Review of nanobody mutants against a bacterial cytoplasmic protein

The target was a bacterial cytoplasmic protein.

Target sequence: MAKRNDATIPLPAESDPDKYRIVFENERVRVYDYKDKPGDKTKLHHHDAFILHTLSPFKRKLTFENGESVVREFKGGETIWSEAQNHIGENVGDTNTHVLIIELK

Starting nanobody, numbered sequentially along the chain: QVQLVESGGGLVQAGGSLRLSCAASGSTFSIDVMGWYRQAPGKQRDFLAVIQTSGSTNYADSVKGRFTISRDNAKNTAYLQMNSLKVEDTAVYYCAAPDKWDLQIKYWGQGTQVTVSS

Structure prediction before any mutation:
Amino acid sequence: MAKRNDATIPLPAESDPDKYRIVFENERVRVYDYKDKPGDKTKLHHHDAFILHTLSPFKRKLTFENGESVVREFKGGETIWSEAQNHIGENVGDTNTHVLIIELK
Amino acid sequence: QVQLVESGGGLVQAGGSLRLSCAASGSTFSIDVMGWYRQAPGKQRDFLAVIQTSGSTNYADSVKGRFTISRDNAKNTAYLQMNSLKVEDTAVYYCAAPDKWDLQIKYWGQGTQVTVSS
Repeated sequence: MAKRNDATIPLPAESDPDKYRIVFENERVRVYDYKDKPGDKTKLHHHDAFILHTLSPFKRKLTFENGESVVREFKGGETIWSEAQNHIGENVGDTNTHVLIIELK
Repeated sequence: QVQLVESGGGLVQAGGSLRLSCAASGSTFSIDVMGWYRQAPGKQRDFLAVIQTSGSTNYADSVKGRFTISRDNAKNTAYLQMNSLKVEDTAVYYCAAPDKWDLQIKYWGQGTQVTVSS
């Protein structure tokens, strides 16, 4: 499993402070409360490996640095693991996004 | 721990149809989401469609209305019905899936060639 951290790519609260709000942080974890609306799109940003916990249903397109993209639909109450990654996120559904992102330092 | 095997590719004239299958084997209880991607020579791999065990689907705009993804949960098999095929649909088609609890795609099939002639 390869981790990538490019220091020139901002952290989520640096790139999209209107959408990513830090709600907890210590030496081991950083937790974001993330919200957006249909049609919203982030800038490119870096995530350390994280747990995603969805608080609402939504449909999201992730575009990675290599240009590949995935589209996934989530229900509220899902818990998902992700390796570290750099991506752009877009709400491509009809409902607002609300998620908790627990990054592991 | 999971293998994905695509089938159903081939040569078809523009305007025609093909149905692709992706059979999953191994520890398939870990597969809640199955998707289809394609890659033309010299291009990046493109997302096409995804389906969850619930039957919920998502499509790339480029294939909406022409392609339909479906699945048979009992057979652990996903299908891609491709209608109104165009020359630009020519590519290697890949089936892909993440582990149940993972966001990233972890398993890729070997691909099946689809060639659309004018």

All structures and binding outcomes described here came from computation, and none was measured.

The first mutant carried D102→V in CDR3, where the aspartate used its backbone to hydrogen-bond to target R72. The mutation was predicted to leave the binder no more or less sticky than the starting design, which remained the reference. Valine kept that bond, and binder Q52 and S54 picked up contacts along target V71 to E73 with no net benefit. A bond made by the main chain probably depended little on the side chain.

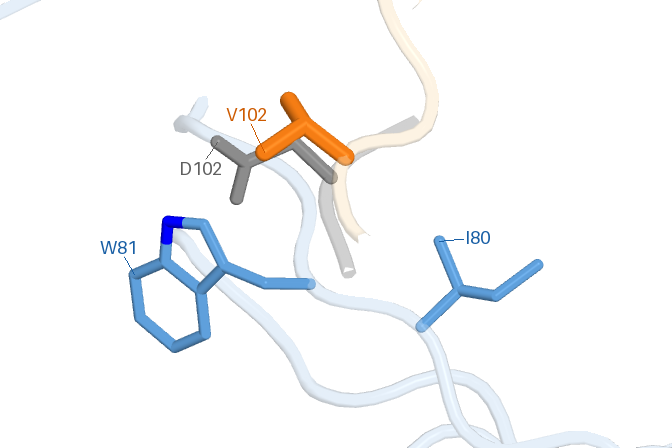
D102→V near target I80 and W81, with the old side chain in gray, the new one in orange and target residues in blue. Dashes in these pictures mark polar contacts in a single prediction; a bond that most other predictions lack is treated as absent in the text.

S56→F replaced a CDR2 serine that hydrogen-bonded to target E73. In the model, this mutant performed far better than the reference and took its place. The phenylalanine lay against target K59, V71, R72 and E73, while binder S54 now supplied a hydrogen bond to E73. Although three of those target residues are charged, their side chains have hydrocarbon stems, which together with the valine probably offered a good bed for a flat ring.

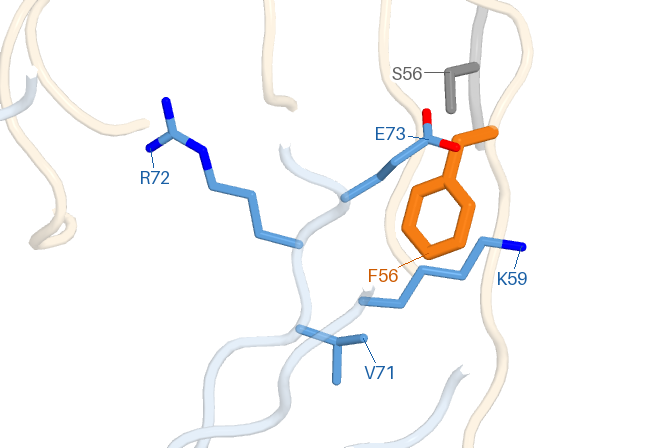
S56→F with target K59, V71, R72 and E73.

F56→R exchanged that ring, and its contacts with target K59, V71, R72 and E73, for a long, positively charged side chain. The predicted grip was far looser than before. No reliable binding pose emerged, so there were no new contacts to interpret. Arginine might have paired with target E73, but it would also have brought positive charge near target K59 and R72.

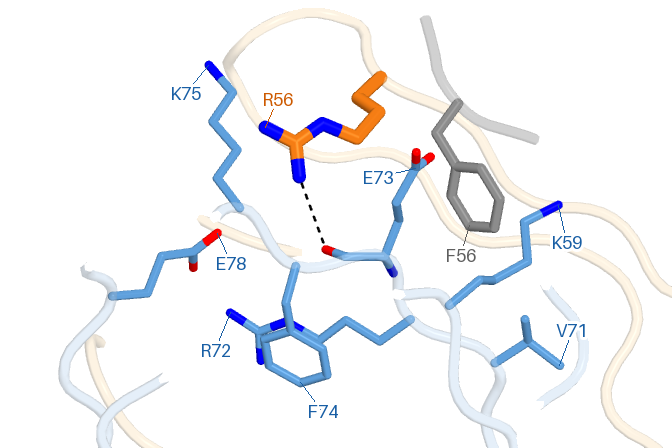
F56→R with target K59, V71, R72, E73 and nearby residues.

F56→H put a smaller, more polar ring in place of the phenylalanine on the same target patch. This mutant was computed to bind much more weakly than the reference. The model could not place it on the target with confidence, which suggested that being aromatic was not enough and that size or hydrophobicity also mattered.

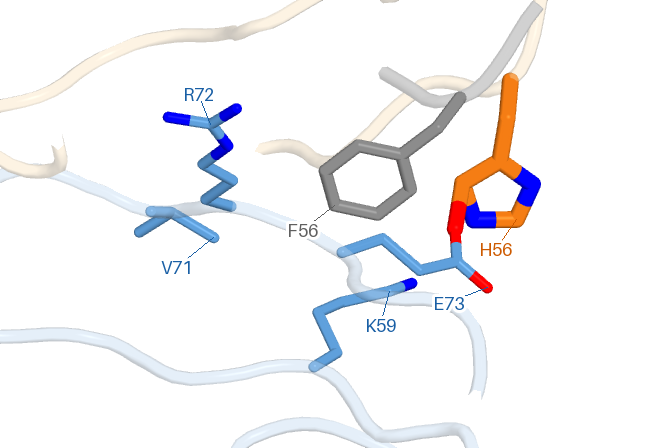
F56→H with target K59, V71, R72 and E73.

N58→D changed a CDR2 asparagine that rested against target V71. In silico, it looked like a downgrade. The aspartate still touched V71, so the contacts alone did not account for the loss. One plausible cost was holding a charged group against a nonpolar side chain, where it would be less well solvated.

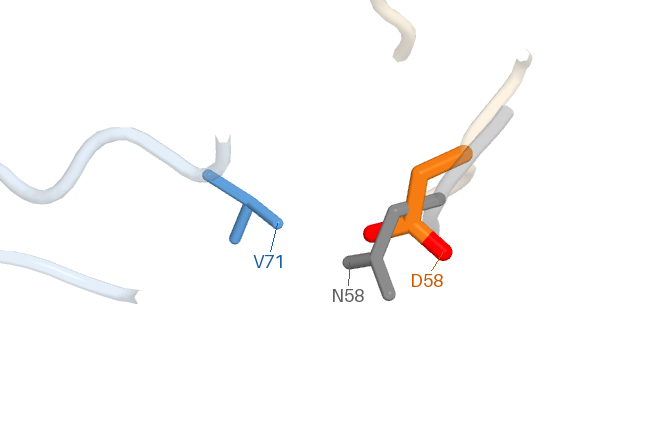
N58→D with target V71.

F56→L substituted a branched aliphatic side chain for the ring that covered target K59, V71, R72 and E73. The mutation was predicted to make the binder far less sticky. Its position on the target was uncertain. Since leucine is also hydrophobic, the patch seemed to need something more, perhaps the breadth and flatness of phenylalanine.

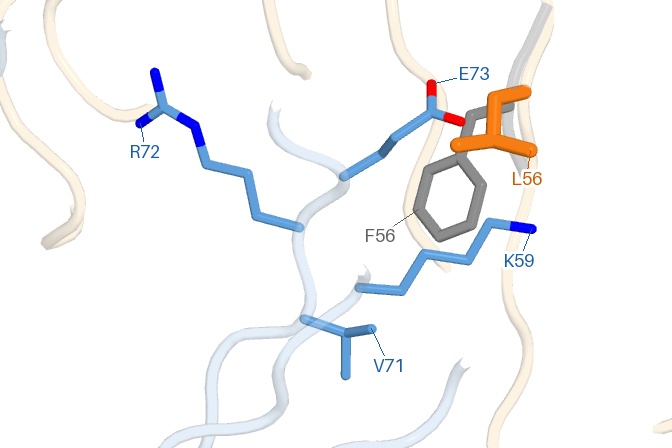
F56→L, with the mutant laid onto the earlier design's pose, beside target K59, V71, R72 and E73.

Q52→H altered a CDR2 glutamine that lay against target E73 and hydrogen-bonded to its backbone. The modelled mutant performed far worse than the reference. It yielded no trustworthy pose, leaving the cause open. A shorter, stiffer histidine may have been unable to reach the target backbone as the glutamine did.

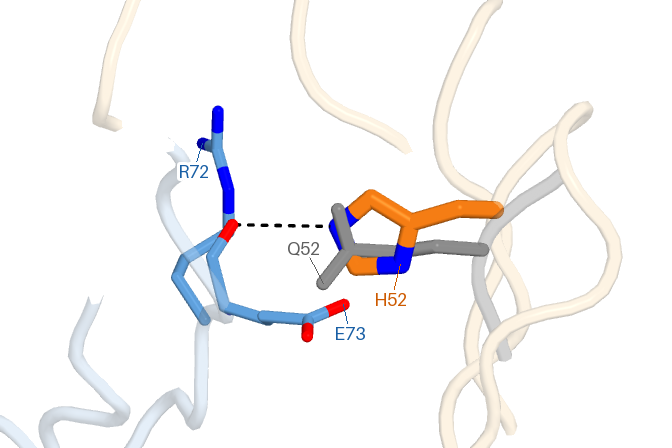
Q52→H with target R72 and E73.

F56→E introduced an acid where the phenylalanine had touched target K59, V71, R72 and E73. The expected grip was much looser than before, and the model did not settle on a convincing complex. Any attraction to target K59 or R72 apparently failed to make up for losing the ring and placing a negative charge near target E73.

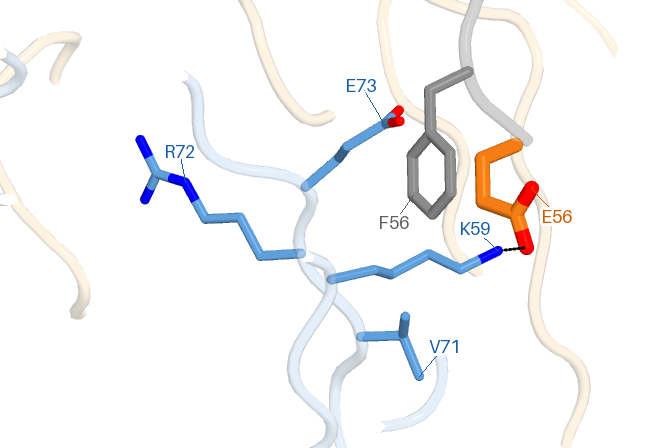
F56→E with target K59, V71, R72 and E73.

N58→Y enlarged the CDR2 residue whose only target contact in the reference was V71. This mutant was predicted to bind far more strongly, and it became the reference, now carrying both F56 and Y58. The tyrosine stayed on V71 and also reached target V92 in a loop, while binder framework residue F47 gained a contact with target S69. Spanning the two valines with a ring probably buried nonpolar surface that asparagine had left exposed.

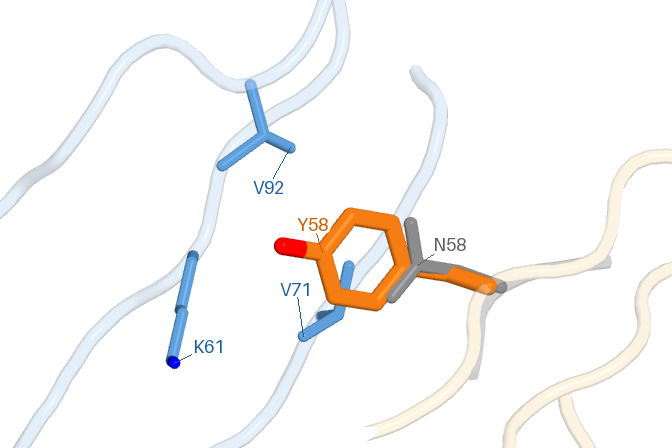
N58→Y with target K61, V71 and V92.

F56→V shrank the side chain that spanned target K59, V71, R72 and E73. By computation, it was a step down from the new reference. Valine touched only E73. Binder T57 and Y58 picked up contacts with target K59, but binder F47 left target S69, and the hydrogen bonds from binder S54 to target E73 and binder D102 to target R72 disappeared. Valine was probably too small to cover the patch. Its milder penalty than leucine's could not be credited to the side chain, because the two were tested on different references.

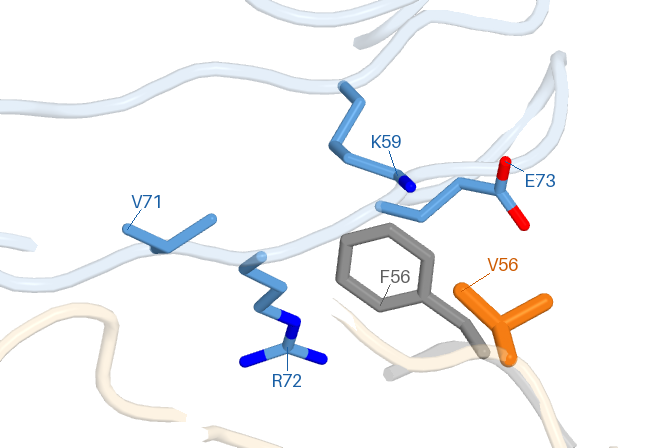
F56→V with target K59, V71, R72 and E73.

V50→G removed a CDR2 side chain that sat against target V71. The mutation made the binder less sticky in the prediction. Glycine had no consistent contact with the target, and the changes extended into CDR3, where binder D102 lost its backbone bond to target R72 and binder L103 lost its backbone pairing with target W81. A few new contacts, including a hydrogen bond from binder D102 to target S82, did not compensate. The valine probably filled space that helped keep both loops seated.

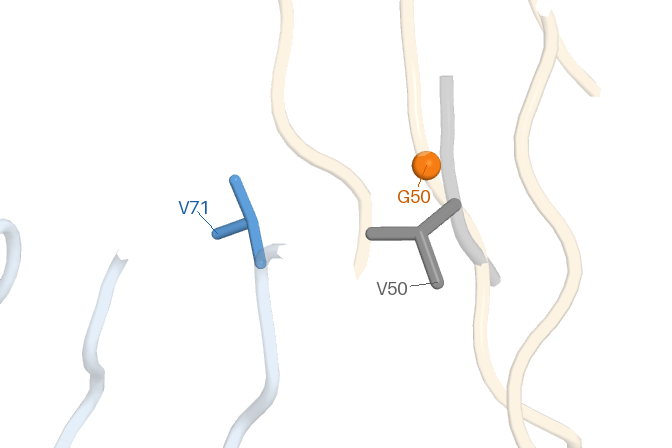
V50→G with target V71.

Q104→P changed a CDR3 glutamine that hydrogen-bonded to target S82 and the backbone of target E83, and also leaned on E83. The mutant's computed performance was far worse than the reference's. Proline touched target F64, and the binder shifted on the target. Binder D32 gained a salt bridge with target R72, but binder W101 lost its backbone pairing with target W81, and binder F47 came away from target S69 and V71. Proline restricts the main chain and lacks an amide hydrogen, so it may have distorted the stretch of CDR3 that paired with the target strand.

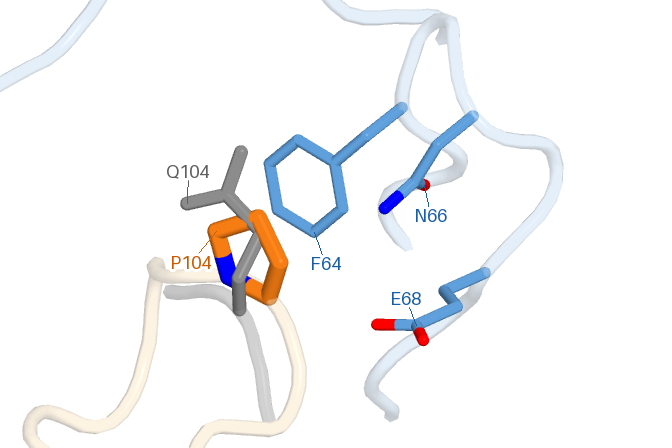
Q104→P, with the old binder laid onto the new pose, beside target F64, N66 and E68.

F56→E was then tried on the reference containing Y58, where the phenylalanine still lay across target K59, V71, R72 and E73. The predicted grip was far looser than before. This time there was a pose to inspect, in which the glutamate touched only target E73, bringing two negative charges together. Binder S54 lost its hydrogen bond to E73, while binder T57 gained a backbone bond to target K59. Repulsion and lost packing were the likely causes, and Y58 did not rescue the mutation.

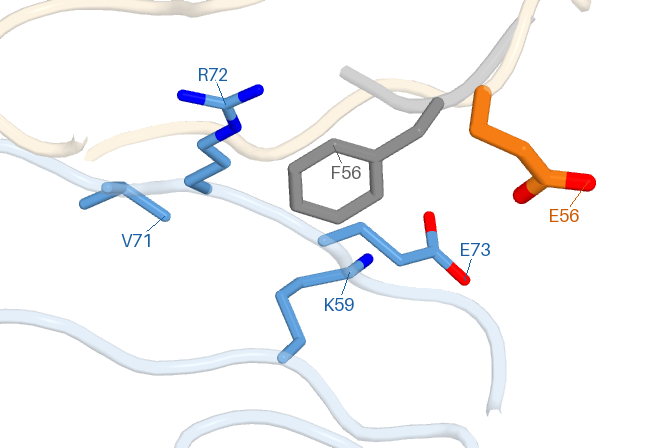
F56→E in the Y58 background, with target K59, V71, R72 and E73.

Q104→L put a nonpolar side chain in place of the CDR3 glutamine that bonded to target S82 and E83. The mutant was modelled to bind more strongly than the reference and replaced it. Leucine gave up those hydrogen bonds and settled against target F64 and Q85. In the framework, binder Y37 gained packing with target E68, and binder Q44 with target N66. Nonpolar contact with F64 was probably worth more than the polar bonds, provided the loop kept its shape, since proline had also reached F64 and fared poorly.

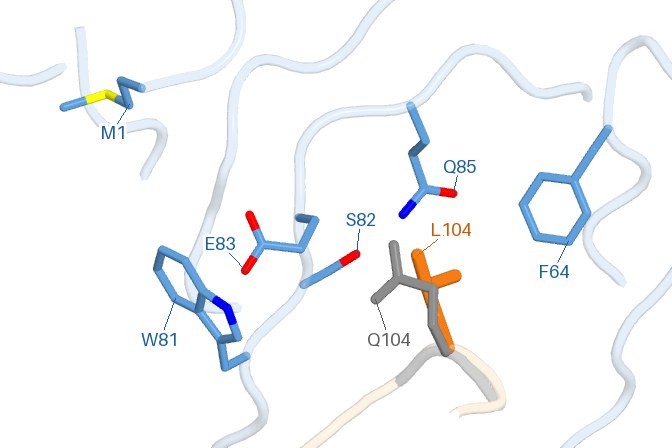
Q104→L with target F64, W81, S82, E83 and Q85.

Y58→I swapped the CDR2 ring that bridged target V71 and V92 for a branched aliphatic side chain. In silico, this looked like a large downgrade. Isoleucine still touched both valines, but framework contacts fell away between binder Y37 and target E68, binder Q44 and target N66, and binder F47 and target S69. Reaching the valines was evidently not sufficient. The tyrosine's shape may have helped hold the binder at an angle that let the framework engage.

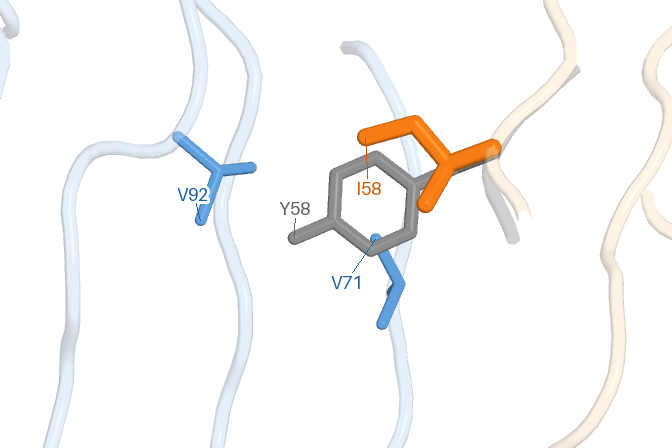
Y58→I with target V71 and V92.

Y58→P placed a proline at the same position, where tyrosine had contacted target V71 and V92. The mutation was predicted to leave the binder less sticky than the reference. Proline kept only V71. Binder L103 gained a backbone bond to target R72, but binder Y37, F47 and I105 lost their packing on target E68, S69 and V70, respectively. This again suggested that the tyrosine supported the wider interface, although the contacts did not clearly explain why proline cost less than isoleucine.

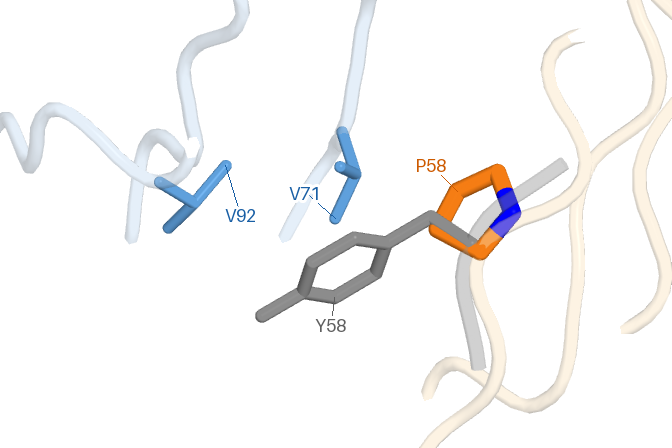
Y58→P with target V71 and V92.

The best design overall carried S56→F, N58→Y and Q104→L. It was predicted to bind far better than the starting nanobody, and its interface was modelled with confidence.

Final sequence: QVQLVESGGGLVQAGGSLRLSCAASGSTFSIDVMGWYRQAPGKQRDFLAVIQTSGFTYYADSVKGRFTISRDNAKNTAYLQMNSLKVEDTAVYYCAAPDKWDLLIKYWGQGTQVTVSS

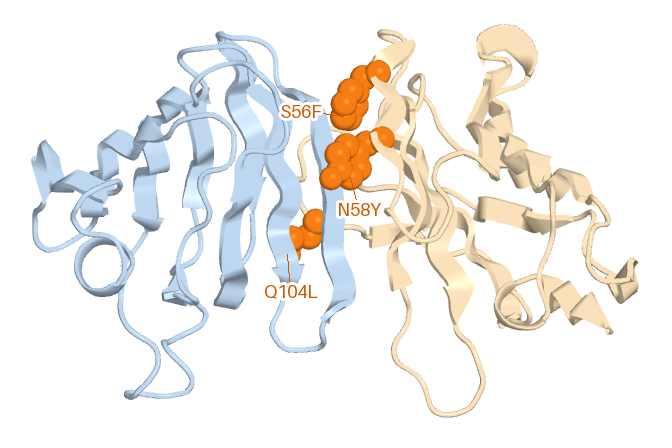
The whole final complex, with the target in pale blue, the binder in pale orange and the side chains that differ from the start as orange spheres.

Taken together, the predictions favored a binder that covered the target strand from E68 to E73 with well-fitted, mostly nonpolar side chains. The largest gains came from aromatic rings in CDR2, with phenylalanine at binder position 56 over target K59, V71, R72 and E73, and tyrosine at binder position 58 across target V71 and V92. Valine at binder position 50 added packing on target V71, and glutamine at binder position 52 bonded to the backbone of target E73.

In CDR3, the models favored leucine at binder position 104 against target F64 and Q85, while position 102 accepted either aspartate or valine. Binder W101 and L103 paired their backbones with target W81, and the L103 side chain nestled among target F50, L52, L62 and F74. Binder framework residues Y37, Q44, R45, F47 and W108 lined target N66 to V71, including a salt bridge from binder R45 to target E68. These W101, L103 and framework residues were never mutated, so their importance was inferred from contacts alone.

The predictions argued against charged, aliphatic or histidine replacements for binder F56, and against aspartate, isoleucine or proline at binder position 58. They also disfavored glycine at binder position 50, histidine at 52 and proline at 104.